Interviewer: The target is a DUF2795 domain-containing protein from Methanosarcina: MKASMADVEHALKGIDFPKSKNEIIQYAQSKNASQDIINDLQDLSDRTYNNAADVAQEFSGKHLKGESR

The starting antibody Fv, numbered sequentially along each chain, is: VH: EVQLLESGGGLVQPGGSLRLSCGASGFSVKDSSMSWVRQAPQKGLEWVSGISELFGLPNYADSVKGRFTISRDNSRNTVYLQMNSLRAEDTAIYYCAKNADYDDPNAGLSALDPWGQGTLVTVSS VL: DIVMTQSPDSLAVSLGERATINCKSSQSVDSSSGSTKYLAWYQQKPGQPPKVLISWASTRASGVPDRFSGSGSGTDFTLTINSLQAEDVAVYFCQQYPDYIYTFGQGTRLEIK

Predicted complex (target, then binder):
Amino acid sequence: MKASMADVEHALKGIDFPKSKNEIIQYAQSKNASQDIINDLQDLSDRTYNNAADVAQEFSGKHLKGESR
Amino acid sequence: EVQLLESGGGLVQPGGSLRLSCGASGFSVKDSSMSWVRQAPQKGLEWVSGISELFGLPNYADSVKGRFTISRDNSRNTVYLQMNSLRAEDTAIYYCAKNADYDDPNAGLSALDPWGQGTLVTVSS
Amino acid sequence: DIVMTQSPDSLAVSLGERATINCKSSQSVDSSSGSTKYLAWYQQKPGQPPKVLISWASTRASGVPDRFSGSGSGTDFTLTINSLQAEDVAVYFCQQYPDYIYTFGQGTRLEIK
């Protein structure tokens, strides 16, 4: 079962950039994020993210309802 | 001491526009989820729009989607609600509210605390 | 959208007695993990903005008297005021907030009998 988008976003509160996919996941793990959150983060492309908007763009395409994009 | 101060309310004709401002102190708007909630006269509370903390993602109630735009200006520590194509049913007190701080990474969003004093928007033909 | 329905719409209770307000959601408001309940209760007195009473279904906000308690899970939630005081006359709202969709119940007006 996937976590809510709000759960994922809150688990990353305080993160700084740039970060790779694996570093984002490690940050969430260091905050004791649930496995559902970690599983949702696995859907990120394996690349370096330069800011929160960069992550949000990928997440909005994968985890938000696809209406009205 | 976290404080929210709304401004920009007033009387406007249907089809008109207003921009509401919510000035924040005691925290940075970029670090918190923020919401606009309205209350029509003698009615309950209706969430209107919010902007998320990390991603800055805007969201809207169906009743205002396409007409209202939430934004924030981190340099002024202010959240805005641009209201276009106003209708009589948009008449309400508009509150700005902040999701409360907490440090549980799995809790998601929190309740709204604090709220501002509200600003009155009247849309009359 | 999740619809939040409160009952009753209004309630009159004698000083010192227990007031009970129910809130029912059209869908579960529990977190995906099941450990967190995204439900809040607010109090609103005339001419004032709402004030949070309860977060996460059962956690009292700072400064809220212990006569206020929240309970419930899934779709059925309750606010209980044990030993009603005169200052508790207000409208009470429940609210869900698990993900980008935030909705309030229609409100319950509480009066002293």
């Amino acid at each position: 079962m996937k976590a809510s988008m709000a759960d994922v976003e809150h688990a990353l509160k305080g993160i700084d950039f740039p970060k790779s996919k694996n570093e984002i996941i490690q940050y969430a793990q260091s905050k004791n994020a649930s496995q559902d959150i970690i599983n949702d983060l696995q859907d990120l492309s394996d690349r370096t993210y330069n800011n929160a908007a960069d992550v949000a763009q990928e997440f909005s395409g994968k985890h938000l309802k696809g209406e009205s994009r | 001491e976290v404080q929210l101060l709304e401004s920009g309310g007033g009387l406007v004709q249907p089809g008109g526009s207003l921009r509401l401002s919510c000035g924040a102190s005691g925290f940075s708007v970029k670090d918190s989820s923020m919401s606009w909630v309205r209350q029509a006269p003698q009615k309950g509370l209706e969430w209107v729009s919010g902007i998320s903390e990390l991603f800055g993602l805007p969201n809207y109630a169906d009743s205002v989607k396409g007409r209202f735009t939430i934004s924030r200006d981190n340099s002024r520590n202010t959240v805005y609600l641009q209201m276009n194509s106003l209708r009589a049913e948009d008449t309400a007190i508009y509150y700005c509210a902040k999701n409360a701080d907490y440090d549980d990474p799995n809790a998601g969003l929190s309740a709204l605390d604090p709220w501002g004093q509200g600003t009155l928007v009247t849309v009359s033909s | 959208d999740i619809v939040m329905t409160q009952s009753p719409d209004s309630l009159a209770v004698s000083l010192g007695e227990r007031a009970t307000i129910n809130c029912k959601s059209s869908q579960s408001v529990d977190s995906s993990s099941g450990s967190t309940k995204y439900l809040a209760w607010y109090q609103q007195k005339p001419g004032q903005p709402p004030k949070v009473l309860i977060s996460w279904a059962s956690t009292r906000a700072s400064g809220v008297p212990d006569r206020f308690s929240g309970s419930g899970s899934g779709t059925d939630f309750t606010l209980t005021i044990n030993s009603l005081q005169a200052e508790d006359v207000a409208v009470y709202f429940c609210q869900q907030y698990p993900d980008y969709i935030y909705t309030f119940g229609q409100g319950t007006r509480l009066e002293i009998k």

How does it sit?

Designer: All structures and binding verdicts here are computed, not measured. Heavy-chain S52, E53, L54 and F55 in CDR-H2 hydrogen-bond to target E9, while F55 rests against target M5, A52, V55 and A56. CDR-H3 reaches target H10 and K31 through S34. Light-chain Y38 and Y100 hydrogen-bond to target D7 and E9, respectively.

Interviewer: The first candidate is heavy-chain F55I+L57M+N106E with light-chain Y38E. Beyond those F55 and Y38 contacts, L57 grazes target M5 and A56, and N106 bonds to the backbone of target N32 and S34. Does it bind less or more avidly?

Designer: Far less avidly, by prediction, with no reliable pose. Losing the F55 ring and placing a carboxylate beside target D7 could both hurt.

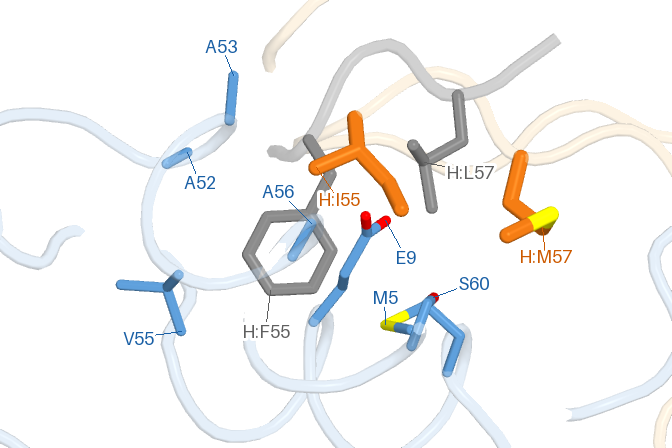
Heavy-chain F55I+L57M, old side chains gray and new ones orange, with target M5, E9, A52, V55 and A56 in blue. These views use one predicted model apiece and draw its polar contacts as dashes; only those that persist from model to model count as bonds in the text.

Interviewer: Heavy-chain G56 brushes target E9, and A107 has no stable contact. How would G56P+A107L change the interaction?

Designer: It is predicted to weaken it greatly, leaving the placement uncertain. Proline may distort the CDR-H2 turn, although leucine could contribute.

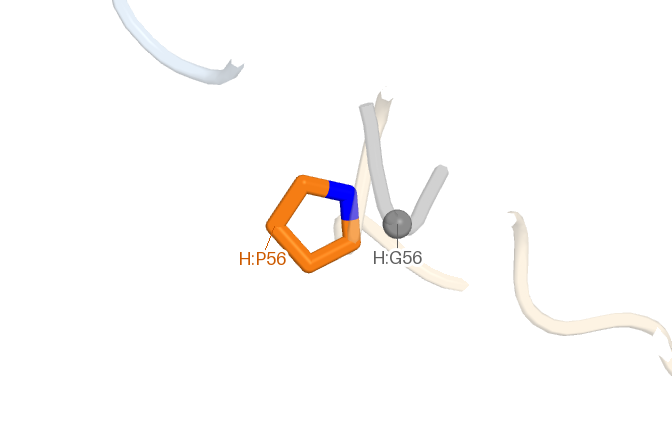
Heavy-chain G56P, with no target residue near enough to draw.

Interviewer: Heavy-chain L57 skims target M5, and heavy-chain G108 skims target D7. Does L57R+G108K retain, exceed or fall short of the parent sequence's binding?

Designer: It retains it in the model and isn't adopted. Arginine forms salt bridges with target E9 and E67, and lysine with target D7. But the pose shifts and heavy-chain D31 and E53 lose backbone hydrogen bonds, perhaps cancelling the gain.

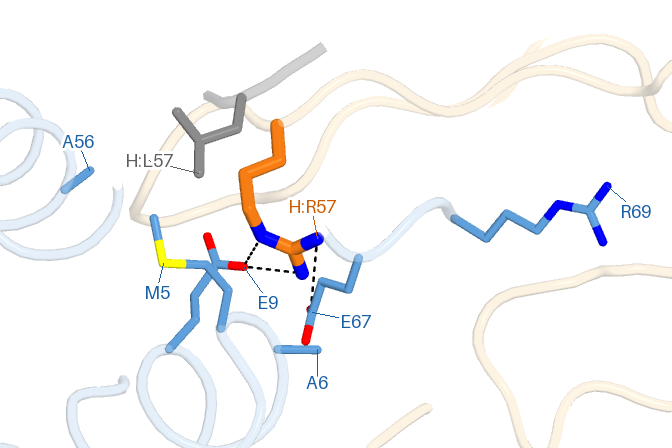
Heavy-chain L57R with target M5, A6, E9 and E67.

Interviewer: Heavy-chain F55H with light-chain D99E changes the ring on target M5 and V55 and an aspartate grazing target S4 through A6. Less or more avid?

Designer: Much less avid, the prediction says, and no pose is dependable. Smaller, more polar histidine probably suits that hydrophobic patch poorly, though its effect isn't isolated.

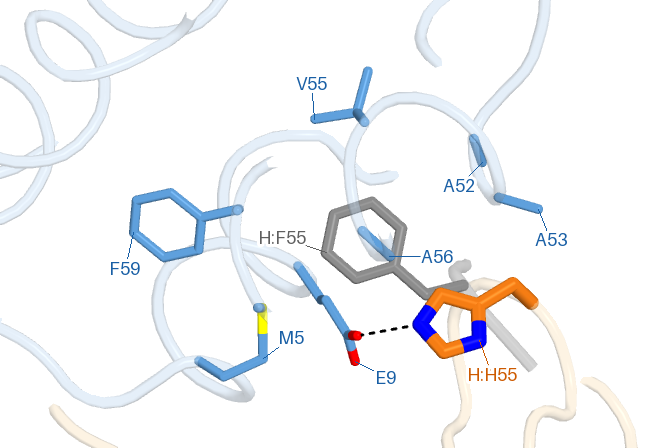
Heavy-chain F55H with target M5, A52, V55 and A56.

Interviewer: What would heavy-chain F55V+L57G do, at the centre and edge of that patch?

Designer: It would sharply weaken predicted binding, with no settled pose. Both side chains shrink, so valine may be too small to cover the patch despite being hydrophobic.

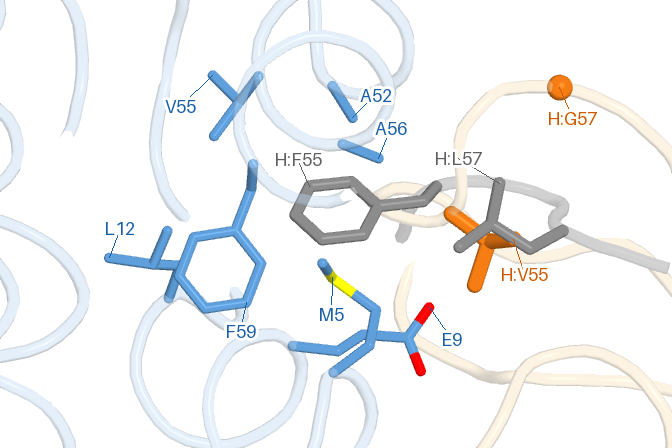
Heavy-chain F55V+L57G with target M5, L12, A52 and V55.

Interviewer: Take heavy-chain D101A with light-chain Y100P. D101 just reaches target K13, while Y100 contacts target M5 and E9. Is binding retained, exceeded or reduced?

Designer: Retained, as modelled, and the parent sequence stays. Proline makes no lasting contact, but added packing on target H10 and a bond from light-chain S31 to target D36 may compensate.

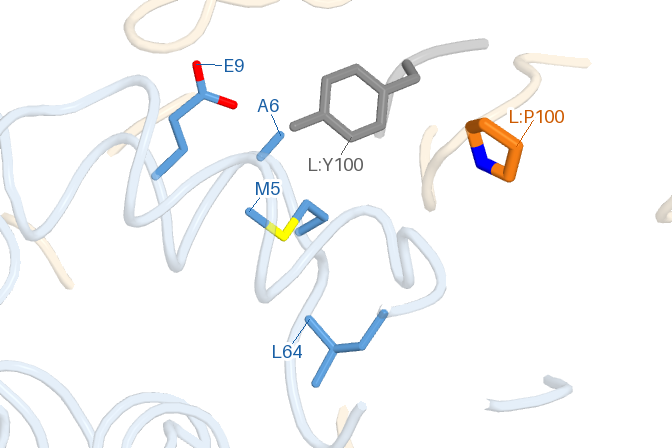
Light-chain Y100P with target M5, A6 and E9.

Interviewer: Heavy-chain S52Q with light-chain Y38F changes hydrogen-bond partners of target E9 and D7. Does it bind less or more avidly?

Designer: Far less avidly in the prediction, without a trustworthy pose. Glutamine may be too long for serine's space, and phenylalanine lacks the hydroxyl for target D7. Either could be responsible.

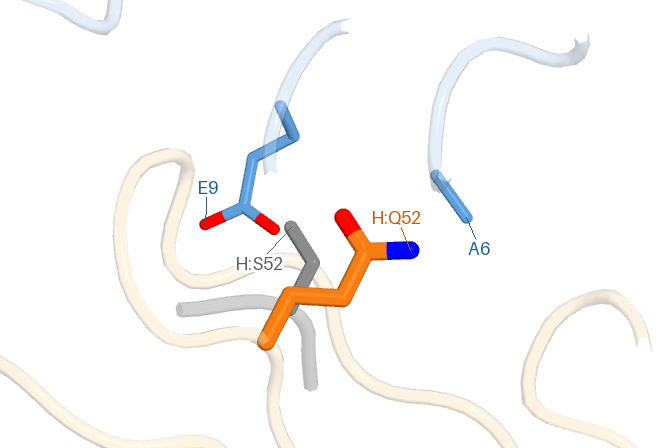
Heavy-chain S52Q with target A6 and E9.

Interviewer: Consider heavy-chain Y102T with light-chain T36S+D99N+Y100F. Y102 lies against target H10, T36 has no regular partner, D99 grazes target S4, and Y100 bonds to target E9. How would the interaction change?

Designer: It likely wouldn't, by computation, so none is kept. Threonine still touches target H10 and adds a backbone hydrogen bond, while the new light-chain residues make no steady contact. The Y100 bond seems dispensable here.

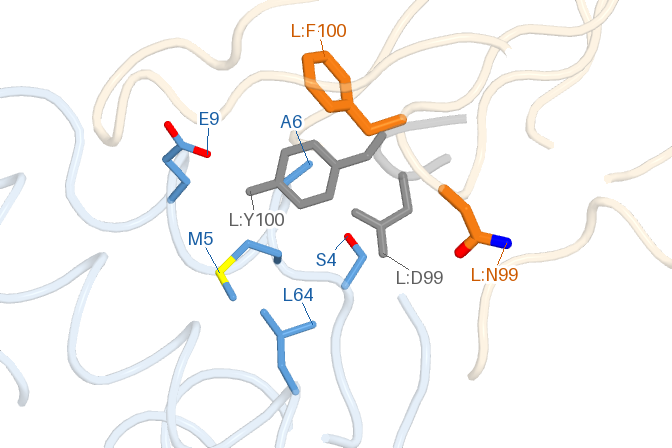
Light-chain D99N+Y100F with target S4, M5, A6 and E9.

Interviewer: Heavy-chain N106L with light-chain Y38L replaces residues bonding to target N32, S34 and D7. Does it match, exceed or fall short of the parent sequence?

Designer: Its predicted binding falls short, and its pose is unresolved. Leucine side chains cannot make those hydrogen bonds, which may explain it.

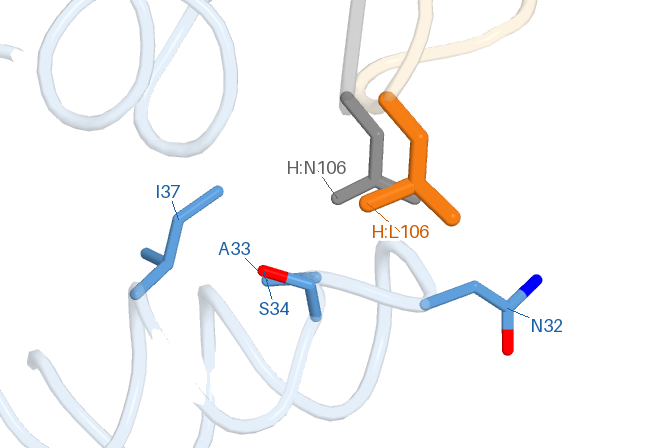
Heavy-chain N106L with target N32, A33 and S34.

Interviewer: Heavy-chain Y102F+L109N alters residues resting on target H10 and A6, respectively. Less or more avid?

Designer: Far more avid, as predicted, and it becomes the parent sequence. Phenylalanine stays on target H10, while asparagine only brushes target A6 and D7. Heavy-chain F55 gains target L12, and light-chain S32 bonds to target D36, though heavy-chain E53 and N106 lose hydrogen bonds. The loops may settle better, but the contacts don't clearly explain so large a gain.

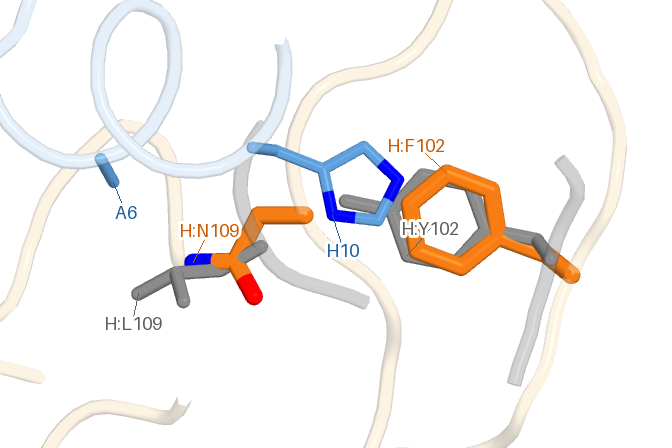
Heavy-chain Y102F+L109N with target A6 and H10.

Interviewer: Now heavy-chain D31G+G56D+G108L with light-chain Y100H. The first three lightly touch target K13, E9 and D7, respectively, and Y100 bonds to target E9. How would binding change?

Designer: It is expected to weaken greatly, with no credible pose. Aspartate near target E9 could be repelled, and replacing glycines may strain the loops.

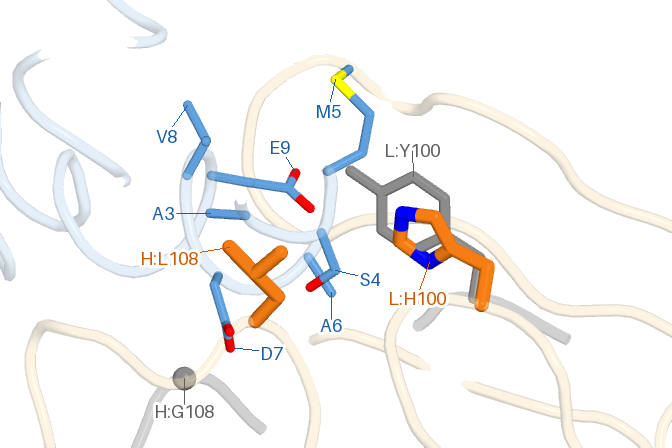
Light-chain Y100H and heavy-chain G108L, laid onto the earlier design's pose, with target M5, A6, D7 and E9.

Interviewer: Take heavy-chain G108M+N109R with light-chain S31Y+Y38K. The first three graze target D7, and Y38 hydrogen-bonds to it. Does this retain, exceed or fall short of the parent sequence's binding?

Designer: It falls short in the model, although lysine forms a salt bridge with target D7 and the other three all find packing. Heavy-chain F102 loses target H10, and heavy-chain E53 loses its salt bridge to target K13 while approaching the like-charged target E9. Those costs may outweigh the additions.

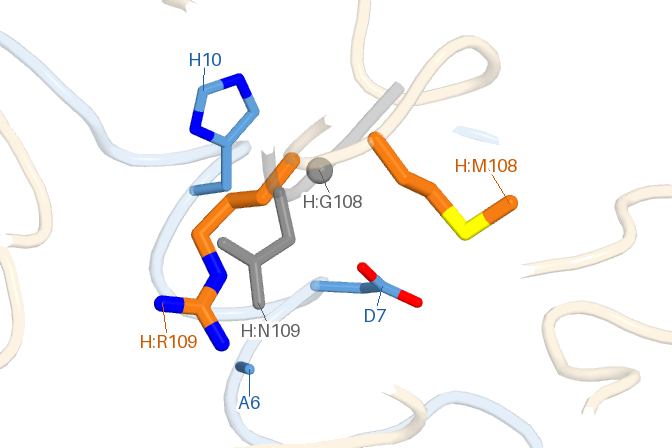
Heavy-chain G108M+N109R with target A6, D7 and H10.

Interviewer: Next is heavy-chain N106T with light-chain A61E+P98N+D99G. N106 and A61 have no stable contact here, P98 makes a backbone bond to target S4, and D99 touches that serine and bonds to the backbone of target A6. Less or more avid?

Designer: More avid, by prediction, so all four swaps enter the parent sequence. The new residues touch the target faintly at most, but heavy-chain E53 regains its backbone bond to target E9. A more flexible CDR-L3 might help CDR-H2 seat, though no single swap can be credited.

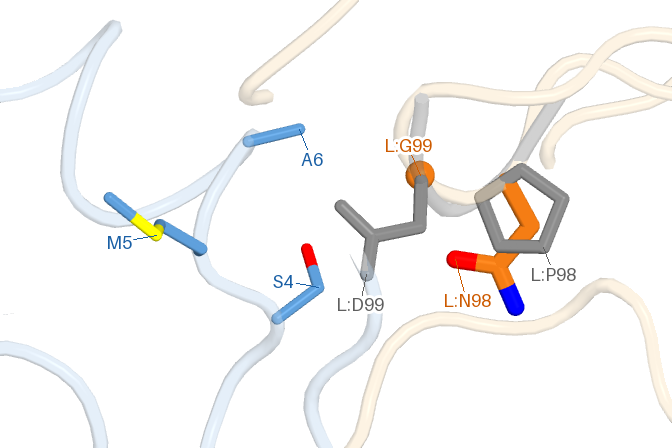
Light-chain P98N+D99G with target S4, M5 and A6.

Interviewer: How would heavy-chain N59Y+D101Y with light-chain S32D+Y100K change the interaction? N59 and D101 skim target R69 and K13, while S32 and Y100 bond to target D36 and E9.

Designer: It would greatly weaken computed binding, leaving no clear pose. Aspartate facing target D36 is one suspect, and two bulky new tyrosines are another.

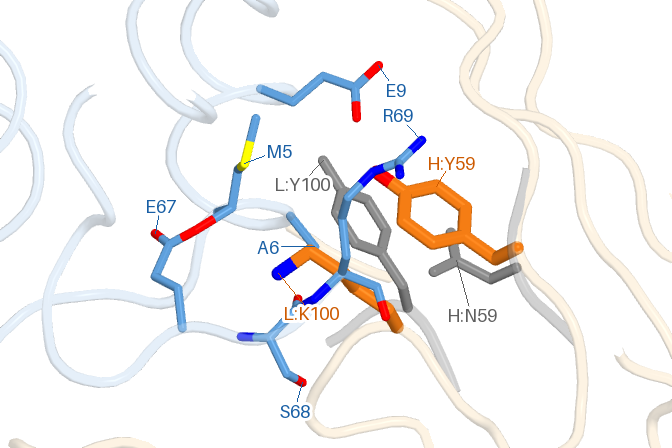
Light-chain Y100K and heavy-chain N59Y, laid onto the earlier design's pose, with target M5, E9, E67 and R69.

Interviewer: In heavy-chain L57I with light-chain S32D, the old leucine leans on target M5, and the serine touches target K2 and bonds to target D36. Is binding retained, exceeded or reduced?

Designer: Greatly reduced, as modelled. Isoleucine keeps target M5, but aspartate loses the serine's contacts. That points to repulsion from target D36, without clearing isoleucine.

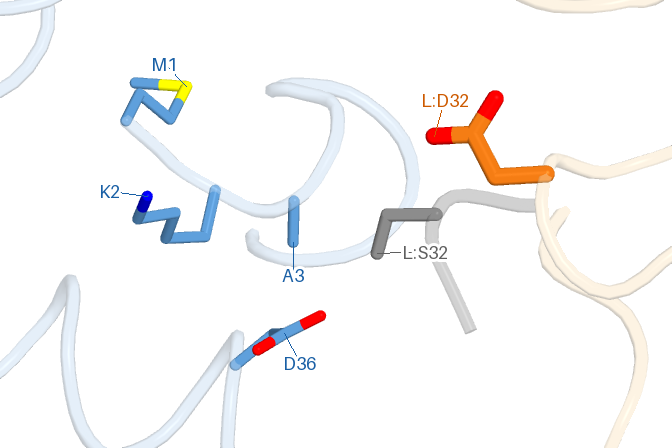
Light-chain S32D with target M1, K2, A3 and D36.

Interviewer: Consider heavy-chain E53K+L57F+G108A with light-chain Y100F. E53 bonds to target E9 and H10 and pairs with target K13. L57 and Y100 both touch target M5, and G108 brushes target D7. Less or more avid?

Designer: Far less avid in the prediction, with an uncertain pose. Reversing the charge beside target K13 is a plausible cause, especially as Y100F is tolerated in an earlier combination.

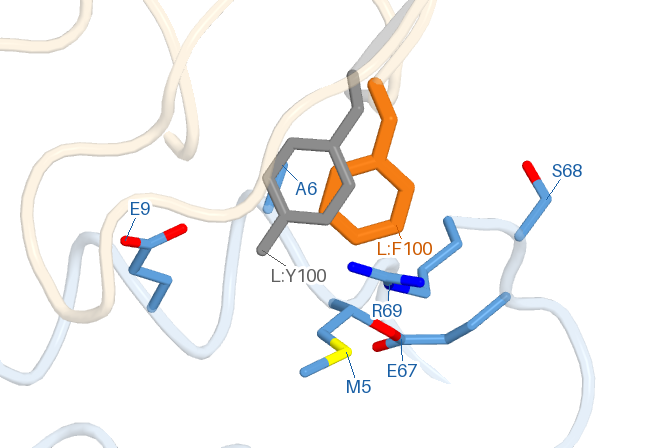
Light-chain Y100F, laid onto the earlier design's pose, with target M5, A6 and E9.

Interviewer: Which design comes out best?

Designer: The one with heavy-chain Y102F+N106T+L109N and light-chain A61E+P98N+D99G. It has a confidently modelled interface and is predicted to bind far better than the start: VH: EVQLLESGGGLVQPGGSLRLSCGASGFSVKDSSMSWVRQAPQKGLEWVSGISELFGLPNYADSVKGRFTISRDNSRNTVYLQMNSLRAEDTAIYYCAKNADFDDPTAGNSALDPWGQGTLVTVSS VL: DIVMTQSPDSLAVSLGERATINCKSSQSVDSSSGSTKYLAWYQQKPGQPPKVLISWASTRESGVPDRFSGSGSGTDFTLTINSLQAEDVAVYFCQQYNGYIYTFGQGTRLEIK

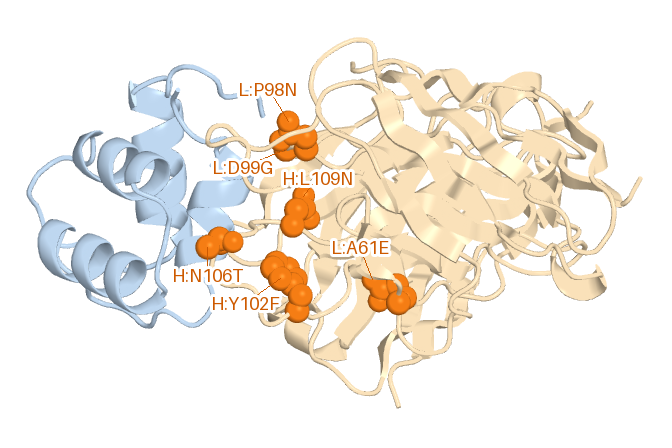
The final complex, target pale blue and binder pale orange, with side chains that differ from the start as orange spheres.

Interviewer: What does this target want from a binder?

Designer: The predictions favor an intact heavy-chain CDR-H2 around target E9: small, polar S52, acidic E53 for target H10 and K13, hydrophobic L54, aromatic F55 on the patch around target M5 and V55, and glycine at 56. They also favor light-chain hydroxyls, Y38 for target D7 and S32 for target D36. Heavy-chain F102 on target H10 does well alongside polar N109, and CDR-H3 and CDR-L3 leave the most room for change.

Because the swaps come in groups, each preference is an inference. Still, the predictions argue against shrinking heavy-chain F55, facing target D7, E9, D36 or K13 with like charges, and adding bulk or salt bridges at the expense of existing contacts.